The target is a YlxR domain-containing protein from Microbacteriaceae, possibly a single domain of it: MVPVRTCVACRERAARTELLRVVVHEDRLVVDDRAVLPGRGAWVHPTVHCLDRAVTRGFLLRALRVSGKPDISPLENRLKKLMDN

The starting binder is an antibody Fv: VH: EVQLVESGGGLVQPGGSLRLSCAASGFTFSSYYMNWVRQAPGKGLEWVGEINRKKYGSTTHYAESVKGRFTISRDDSKNSLYLQMNSLKTEDTAVYYCARNDGYITDSGWFEPEDSPWGQGTTVTVSS VL: DIVMTQTPLSLSVTPGQPASISCKSSQSFEDDNGISYLNWVLQKPGQSPQRLIYEASNRDSGVPDRFSGSGSGTDFTLKISRVEAEDVGVYYCMQESSKNTFGQGTKLEIK

In silico complex, binder last:
Amino acid sequence: MVPVRTCVACRERAARTELLRVVVHEDRLVVDDRAVLPGRGAWVHPTVHCLDRAVTRGFLLRALRVSGKPDISPLENRLKKLMDN
Amino acid sequence: EVQLVESGGGLVQPGGSLRLSCAASGFTFSSYYMNWVRQAPGKGLEWVGEINRKKYGSTTHYAESVKGRFTISRDDSKNSLYLQMNSLKTEDTAVYYCARNDGYITDSGWFEPEDSPWGQGTTVTVSS
Amino acid sequence: DIVMTQTPLSLSVTPGQPASISCKSSQSFEDDNGISYLNWVLQKPGQSPQRLIYEASNRDSGVPDRFSGSGSGTDFTLKISRVEAEDVGVYYCMQESSKNTFGQGTKLEIK
């Protein structure tokens, strides 16, 4: 049985294998593709719509309980890659 | 002083088309998601759709009630938001508001909360 | 689409008395941490809507503490502990997800 998670952007539940895990690691918002990094995670569909809303509407910040402004370059790079495809 | 001014409303027959405009001033228009929201006579607010910034491809999303009939676009060089309405129905009769998202995206890509100003609205009446 | 249902649709309150507005959703939109992205928005006569409450229970900056939000799952409530004349207008609940959905609105009037 595959664990189910809720996408922070669209609020739909999906198998965790269909979602990206985002964590704060060394003051950066990183995509934890192997789901191996420690700490609180947030889950989001690997689509332009969901990633963009998750960042720009502050859903990731709120889900991860972040009090500062970690570097979001890793997420921005992932979003740009999706938009180029 | 943020201003949003809608225009292009009017009387149109069912099945017709109409294009609404929203002129923005007093803020950096290109940095914001923009929304269309409507209010039918004597009814509540209904979200129509949104458009992302040009930087992220100006992707759009729509309420199911208008999907396939309405198209949101933007022209950042003119600080303008548009709503193209096709195949209009009597149910589309409403005041249409443009609204700025409730925050902006910093140069580092992070969301900063702000007030969400709305325009004064433009009236669309769909009747035979 | 998620349907948001408000009750009552109209409310007439004596100044200084409490008011309570209910909002029910057709399905839960909680995240895995139990957070519902439920807003309460006030549209005063002739004015643009303004957000009062976000995440079901958090007041926006500058919103008086007589406004409070509560609820989870599919049931949410906005309470005004002591209604004032400036509180008149139409109150909407609104959920945020892949699409946004407003309730029908609740008109608050002074008796």
């Amino acid at each position: 049985m595959v664990p189910v998670r809720t996408c922070v952007a669209c609020r739909e539940r999906a198998a965790r294998t269909e979602l990206l895990r985002v964590v704060v690691h060394e003051d950066r918002l990183v995509v934890d593709d192997r789901a191996v990094l420690p700490g609180r995670g947030a889950w989001v569909h690997p689509t332009v719509h969901c990633l963009d809303r998750a960042v720009t509407r502050g859903f990731l910040l709120r889900a991860l309980r972040v009090s500062g402004k970690p570097d979001i370059s890793p997420l921005e790079n992932r979003l740009k890659k999706l938009m180029d495809n | 002083e943020v201003q949003l001014v809608e225009s292009g409303g009017g009387l149109v027959q069912p099945g017709g088309s109409l294009r609404l405009s929203c002129a923005a001033s007093g803020f950096t228009f290109s940095s914001y998601y923009m929304n269309w929201v409507r209010q039918a006579p004597g009814k509540g607010l209904e979200w129509v759709g949104e458009i992302n910034r040009k930087k992220y491809g100006s992707t759009t999303h729509y309420a199911e009630s208008v999907k396939g009939r309405f198209t949101i676009s933007r022209d950042d060089s003119k600080n303008s938001l548009y709503l193209q309405m096709n195949s209009l129905k009597t149910e589309d009769t409403a005041v249409y508001y443009c609204a700025r998202n409730d925050g902006y995206i910093t140069d580092s890509g992070w969301f900063e909360p702000e007030d969400s100003p709305w325009g004064q609205g433009t009236t669309v009446t769909v009747s035979s | 689409d998620i349907v948001m249902t408000q009750t009552p649709l109209s409310l007439s309150v004596t100044p200084g008395q409490p008011a309570s507005i209910s909002c029910k959703s057709s399905q839960s939109f909680e995240d895995d941490n139990g957070i519902s992205y439920l807003n309460w928005v006030l549209q005063k006569p002739g004015q643009s809507p303004q957000r009062l409450i976000y995440e079901a229970s958090n007041r926006d900056s500058g919103v008086p503490d007589r406004f409070s939000g509560s609820g989870s799952g599919t049931d949410f409530t906005l309470k005004i502990s002591r209604v004032e004349a400036e509180d008149v207008g139409v109150y909407y609940c609104m959920q945020e997800s892949s699409k946004n959905t407003f309730g029908q609105g609740t008109k608050l009037e002074i008796k």

The site is rich in arginine, including Arg11, Arg13, Arg53, Arg57 and Arg62. Its helices also present Thr56, acidic Asp52 and Glu76, and hydrophobic Leu79 and Met83. Target residues carry no prefix, H: and L: mark the binder's heavy and light chains, and numbering runs sequentially along each chain.

Every structure and binding outcome here comes from computation, with nothing measured. Each mutant faces the reference, the best design so far.

## Mutant 1

H:Lys55 forms a salt bridge with Glu76, as L:Glu96 does with Arg57. What's the verdict on H:K55V/L:E96Q?

Unfavorable: weaker predicted binding. No reliable pose emerges, plausibly because neutral side chains cannot sustain those bridges, though either swap could be responsible.

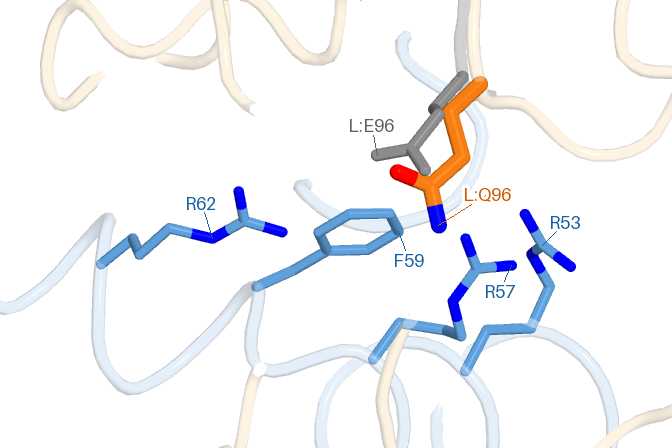
L:E96Q is overlaid on the earlier pose near Arg53 and Arg57, with the old side chain gray, the new one orange and target residues blue. These views use one predicted model apiece and draw its polar contacts as dashes; a bond that most other predictions lack is treated as absent in the text.

## Mutant 2

H:Trp110 rests against Leu61 and Lys69, L:Asn33 hydrogen-bonds to Arg40 and the Ala63 backbone, and L:Ser98 touches Cys10. Is H:W110P/L:N33K/L:S98W going to bind worse?

Yes, worse, says the prediction, and its placement is uncertain. Losing an aromatic surface could hurt, as could bringing lysine near Arg40.

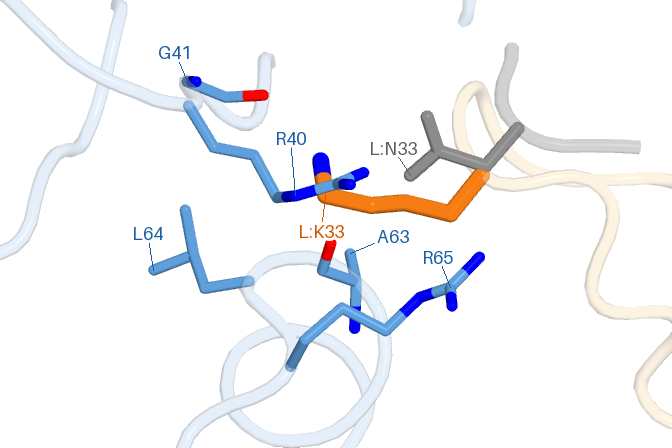
L:N33K is overlaid on the earlier pose beside Arg40 and Ala63.

## Mutant 3

L:Asp32 touches Arg5, hydrogen-bonds to Thr6 and pairs with Arg13, while L:Ile35 grazes Arg62. Does L:D32F/L:I35A impair binding?

Yes, predicted binding is impaired. There is no trustworthy pose to inspect, but the missing carboxylate is a reasonable suspect.

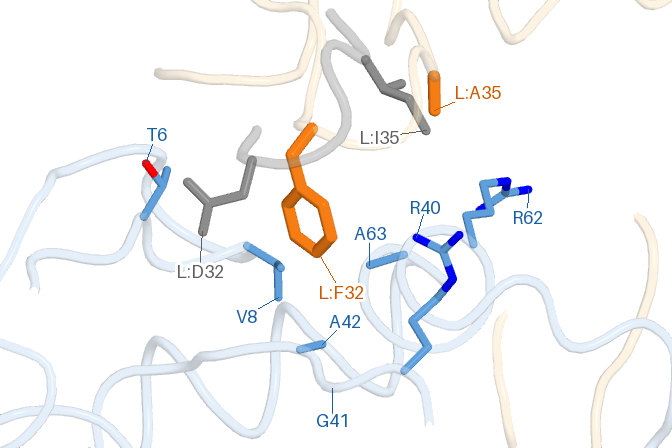
L:D32F/L:I35A appears with Thr6, Arg40 and Arg62.

## Mutant 4

In CDR-H3, H:Ile105 leans on Thr56. Is binding impaired by H:I105L?

No, it's preserved in the model. Leucine reaches Val55, Thr56 and Ile72, suggesting that either aliphatic shape suits this patch. A tie leaves the reference unchanged.

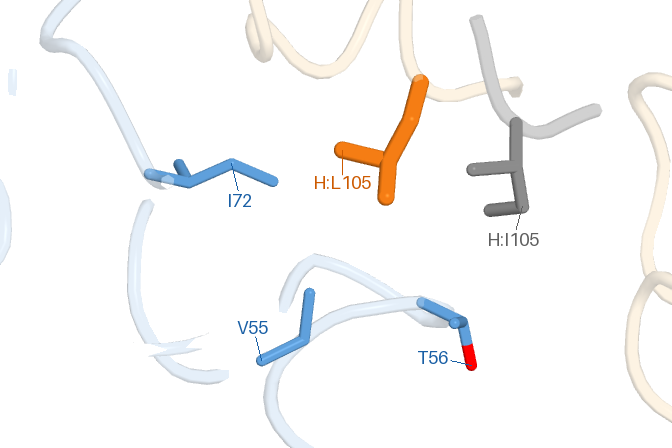
H:I105L appears with Val55, Thr56 and Ile72.

## Mutant 5

In CDR-H1, H:Tyr33 hydrogen-bonds to Asp52 and lies against Thr56. True or false: H:Y33R would outperform the reference?

False, it is predicted to underperform, with no dependable pose. Although arginine could pair with Asp52, nearby Arg53 and Arg57 may repel it.

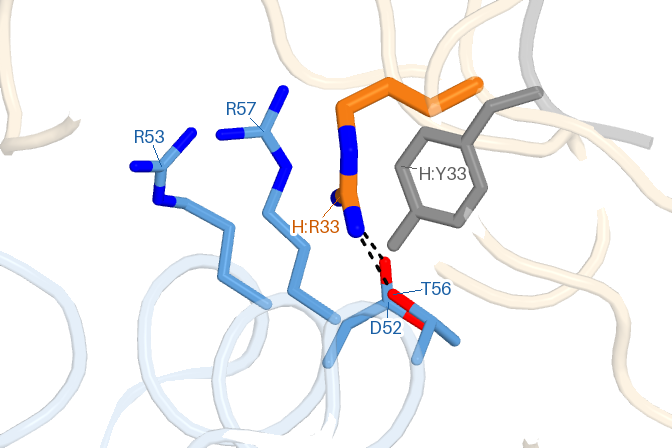
H:Y33R is shown among Asp52, Arg53, Thr56 and Arg57.

## Mutant 6

H:Glu50 makes a salt bridge with Arg53, and H:Glu112 brushes Lys69. What's the verdict on H:E50A/H:E112W?

Unfavorable: computed binding weakens, and the complex is poorly defined. Both swaps remove negative charge facing a basic target, with the Arg53 bridge perhaps the greater loss.

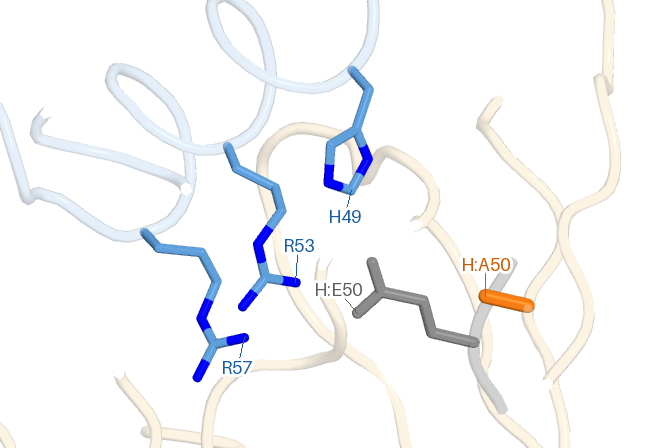
H:E50A is overlaid on the earlier pose near His49, Arg53 and Arg57.

## Mutant 7

H:Asp102 pairs with Arg57, while L:Asp32 engages Arg5, Thr6 and Arg13. Does H:D102N/L:D32T impair binding?

Yes, the model expects it to, and finds no convincing arrangement. Both replacements are polar but neutral, suggesting that charge matters at one or both positions.

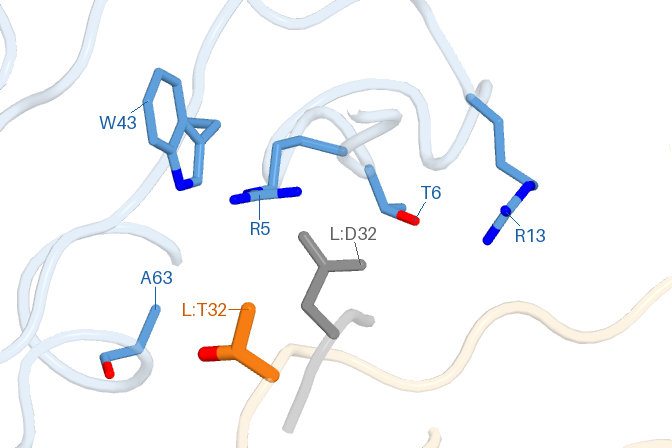
L:D32T appears with Arg5, Thr6 and Arg13.

## Mutant 8

H:Tyr33 contacts Asp52 and Thr56, whereas L:Glu30 only skims Thr6. Is binding impaired by H:Y33K/L:E30N?

Yes, impaired in the prediction, with the new contacts unresolved. Lysine may meet the same repulsion proposed for arginine here, although the lost light-chain acid could contribute.

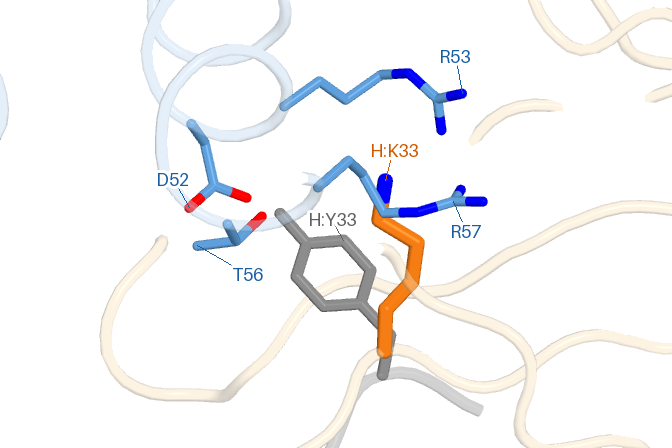
H:Y33K is overlaid on the earlier pose beside Asp52, Arg53 and Arg57.

## Mutant 9

Consider H:Tyr33, against Asp52 and Thr56, together with L:Asp32, against Arg5, Thr6 and Arg13. True or false: H:Y33H/L:D32E would outperform the reference?

False, the two are predicted to tie, so neither swap is kept. Glutamate retains aspartate's contacts. Histidine hydrogen-bonds to Thr56 and touches Arg57, while H:Asn52 loses its bond to Asp52. A polar ring and an acid apparently remain adequate.

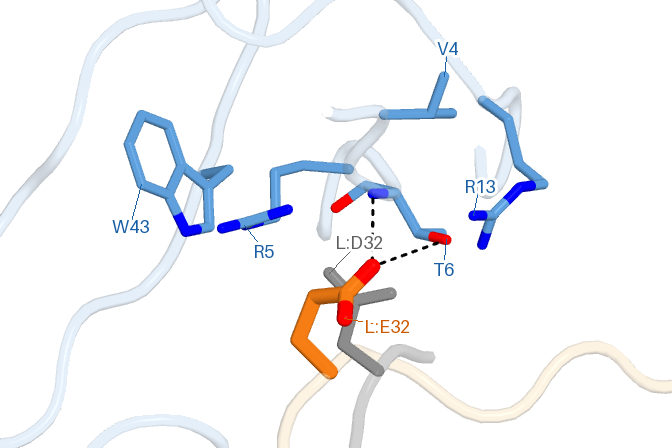
L:D32E is shown beside Arg5, Thr6 and Arg13.

## Mutant 10

In CDR-H2, H:Tyr56 hydrogen-bonds to Glu76 and covers Leu79 and Met83. Would H:Y56H outperform the reference?

No, the computed result is a tie, and tyrosine stays. Histidine keeps only the Leu79 contact, so the Glu76 hydrogen bond seems dispensable.

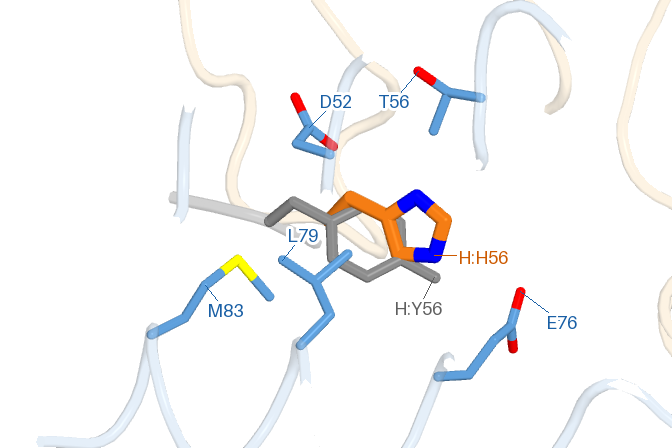
H:Y56H appears with Glu76, Leu79 and Met83.

## Mutant 11

In CDR-L3, L:Ser98 sits against Cys10. What's the verdict on L:S98W alone?

Indifferent: no real change in predicted binding, and serine stays. Tryptophan spreads across Cys10, His49 and Cys50, and H:Asp102 gains a bridge to Arg62, but L:Asp32 loses some contact with Thr6. These shifts may cancel. The tie also points toward the other swaps as the trouble in mutant 2.

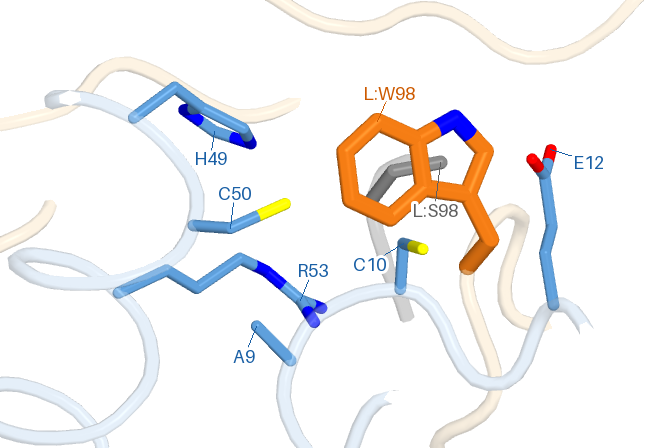
L:S98W is shown with Cys10, His49 and Cys50.

## Mutant 12

H:Tyr56 meets Glu76, Leu79 and Met83, while L:Asp31 lightly contacts Thr6 and Ala63. Is H:Y56L/L:D31E going to bind worse?

Yes, worse by prediction, without a settled pose. Since histidine is tolerated, H:56 may prefer a flat ring, but an effect of L:D31E cannot be excluded.

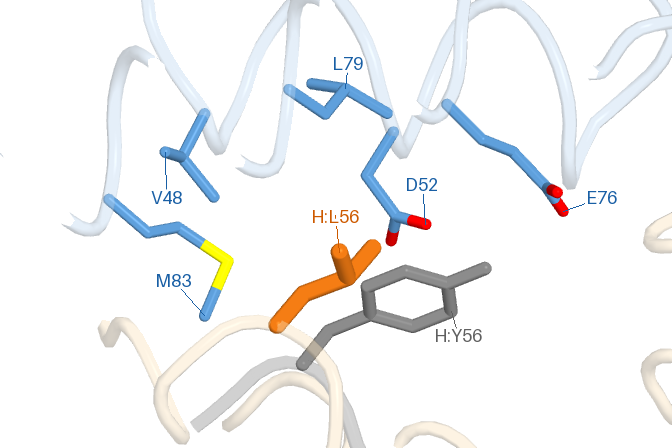
H:Y56L is shown beside Glu76, Leu79 and Met83.

## Mutant 13

H:Arg53 in CDR-H2 has no consistent target partner, and H:Asn101 in CDR-H3 touches Arg57. Does H:R53L/H:N101A impair binding?

No, it improves predicted binding and becomes the reference. Leucine settles against Thr56, alanine makes no lasting contact in this model, and H:Thr59 gains a hydrogen bond to Asp52. Added packing and less positive charge may help, though neither swap is tested alone.

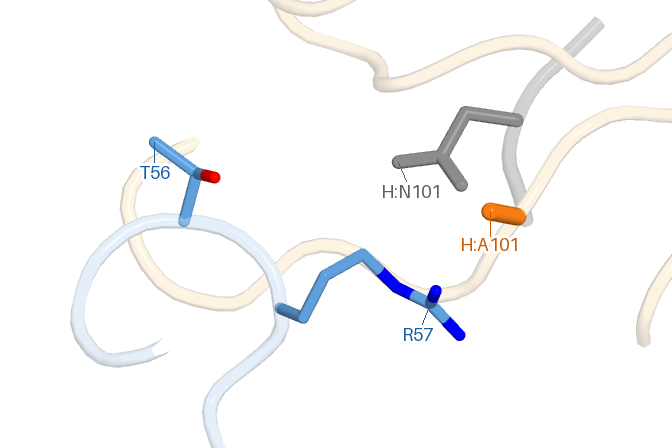
H:N101A appears with Thr56 and Arg57.

## Mutant 14

H:Trp110 now lies against Lys69 and Pro70, while H:Pro113 and H:Glu114 lack regular target contacts. Is binding impaired by H:W110Y/H:P113L/H:E114G?

Not at all; it's enhanced in the model, and all three swaps carry forward. Tyrosine keeps those partners and adds Asp71, leucine grazes Arg62, and glycine stays clear. Elsewhere, H:Asp102 regains its Arg57 bridge and H:Phe111 reaches Leu61. CDR-H3 may sit more comfortably overall, but no single swap can take the credit.

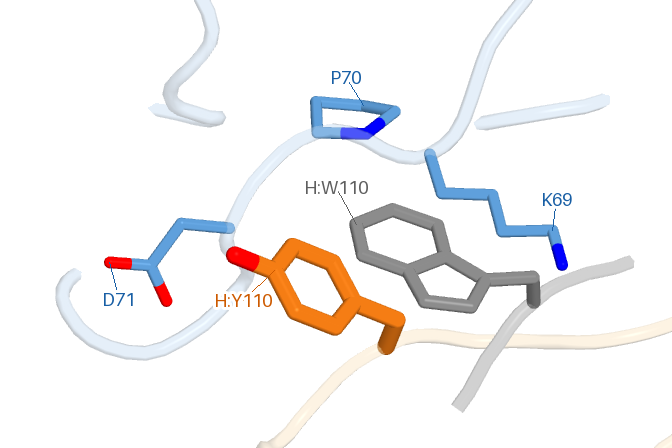
H:W110Y appears near Lys69, Pro70 and Asp71, with the old binder overlaid on the new pose.

## Mutant 15

H:Tyr110 touches Lys69, Pro70 and Asp71, while L:Asp32 currently contacts Arg5 and Thr6, bonding to the latter's backbone. True or false: H:Y110W/L:D32P would outperform the reference?

False, it is expected to underperform and is dropped. Tryptophan meets Val66, Gly68, Lys69 and Pro70, and proline meets Val8 and Ala63. Proline cannot supply aspartate's charge or hydrogen bond, a plausible cost, though restoring tryptophan may also matter.

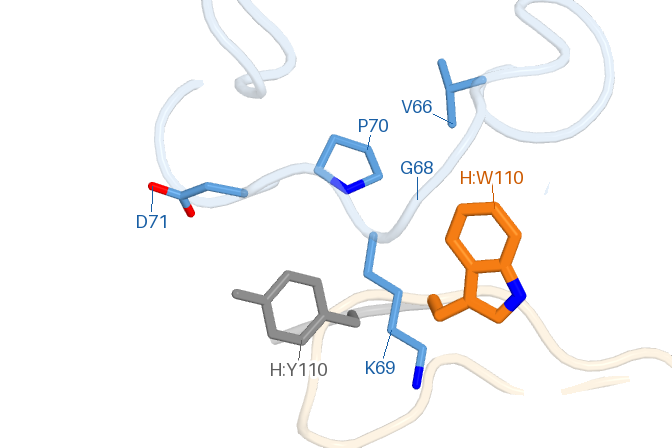
H:Y110W is shown with Val66, Lys69, Pro70 and Asp71.

## Mutant 16

In CDR-H2, H:Asn52 touches and hydrogen-bonds to Asp52 and Thr56. What's the verdict on H:N52G?

Favorable: stronger predicted binding, and a new reference. Glycine scarcely reaches Asp52, and H:Thr59 gains contact with His49, while H:Tyr56 leaves Thr56 and L:Asn100 loses a bond to Arg53. These contacts do not explain the gain; extra room or backbone freedom might.

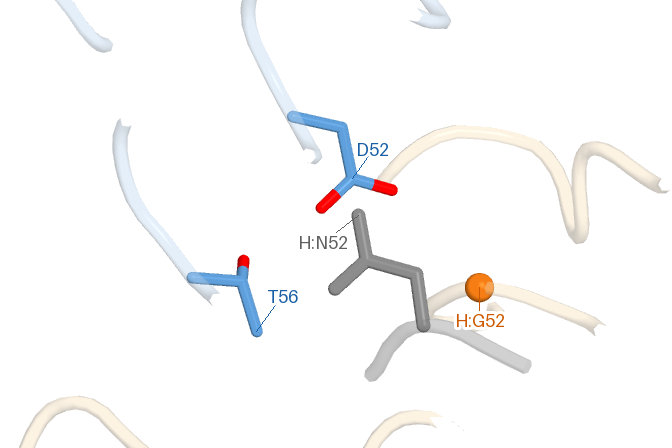
H:N52G appears with Asp52 and Thr56.

## Mutant 17

H:Ser108 has no persistent target contact, and L:Asn33 hydrogen-bonds to the Ala63 backbone. Is H:S108R/L:N33S going to bind worse?

No, better, by prediction, and both swaps are kept. Serine preserves that bond and also nestles against Ala63, while arginine finds no stable partner. The shorter polar side chain may fit more closely, though an indirect effect of arginine remains possible.

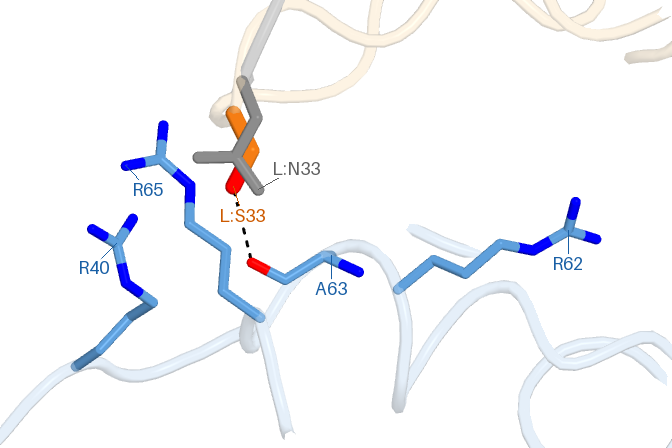
L:N33S is shown with Arg40, Arg62 and Ala63.

## What does this target want?

Mutant 17 is the best design overall, predicted to bind far better than the start. It carries H:N52G/H:R53L/H:N101A/H:S108R/H:W110Y/H:P113L/H:E114G/L:N33S.

Its sequence is: VH: EVQLVESGGGLVQPGGSLRLSCAASGFTFSSYYMNWVRQAPGKGLEWVGEIGLKKYGSTTHYAESVKGRFTISRDDSKNSLYLQMNSLKTEDTAVYYCARADGYITDRGYFELGDSPWGQGTTVTVSS VL: DIVMTQTPLSLSVTPGQPASISCKSSQSFEDDSGISYLNWVLQKPGQSPQRLIYEASNRDSGVPDRFSGSGSGTDFTLKISRVEAEDVGVYYCMQESSKNTFGQGTKLEIK

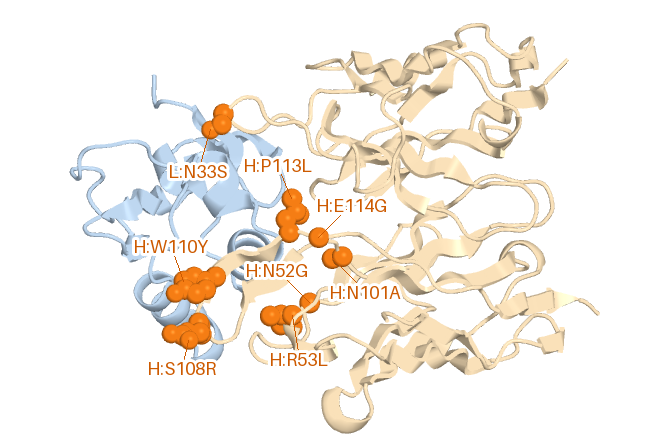
The whole final complex shows the target in pale blue and the binder in pale orange, with side chains that differ from the start as orange spheres.

The predictions favor acids facing the target's arginines: H:Glu50 at Arg53, H:Asp102 and L:Glu96 at Arg57, and aspartate or glutamate at L:32 for Arg13. L:Glu55, never varied, pairs with Arg62, and H:Lys55 complements Glu76.

They also favor polar rings, tyrosine or histidine, at H:33 and H:56, and isoleucine or leucine at H:105. H:Phe111 and L:Tyr37, both untested, cover the stretch from Arg57 to Arg62. Glycine at H:52 is the only individually isolated gain. Hydrophobic H:Leu53, small H:Ala101, aromatic H:Tyr110 and short, polar L:Ser33 are favored as parts of combinations.

The predictions argue against positive charge at H:33 and, on evidence from combined swaps, against removing salt-bridging side chains or placing proline at H:110 or L:32. Extra contact alone is a poor guide: tryptophan at L:98 touches more without improving predicted binding, whereas glycine at H:52 touches less and improves it.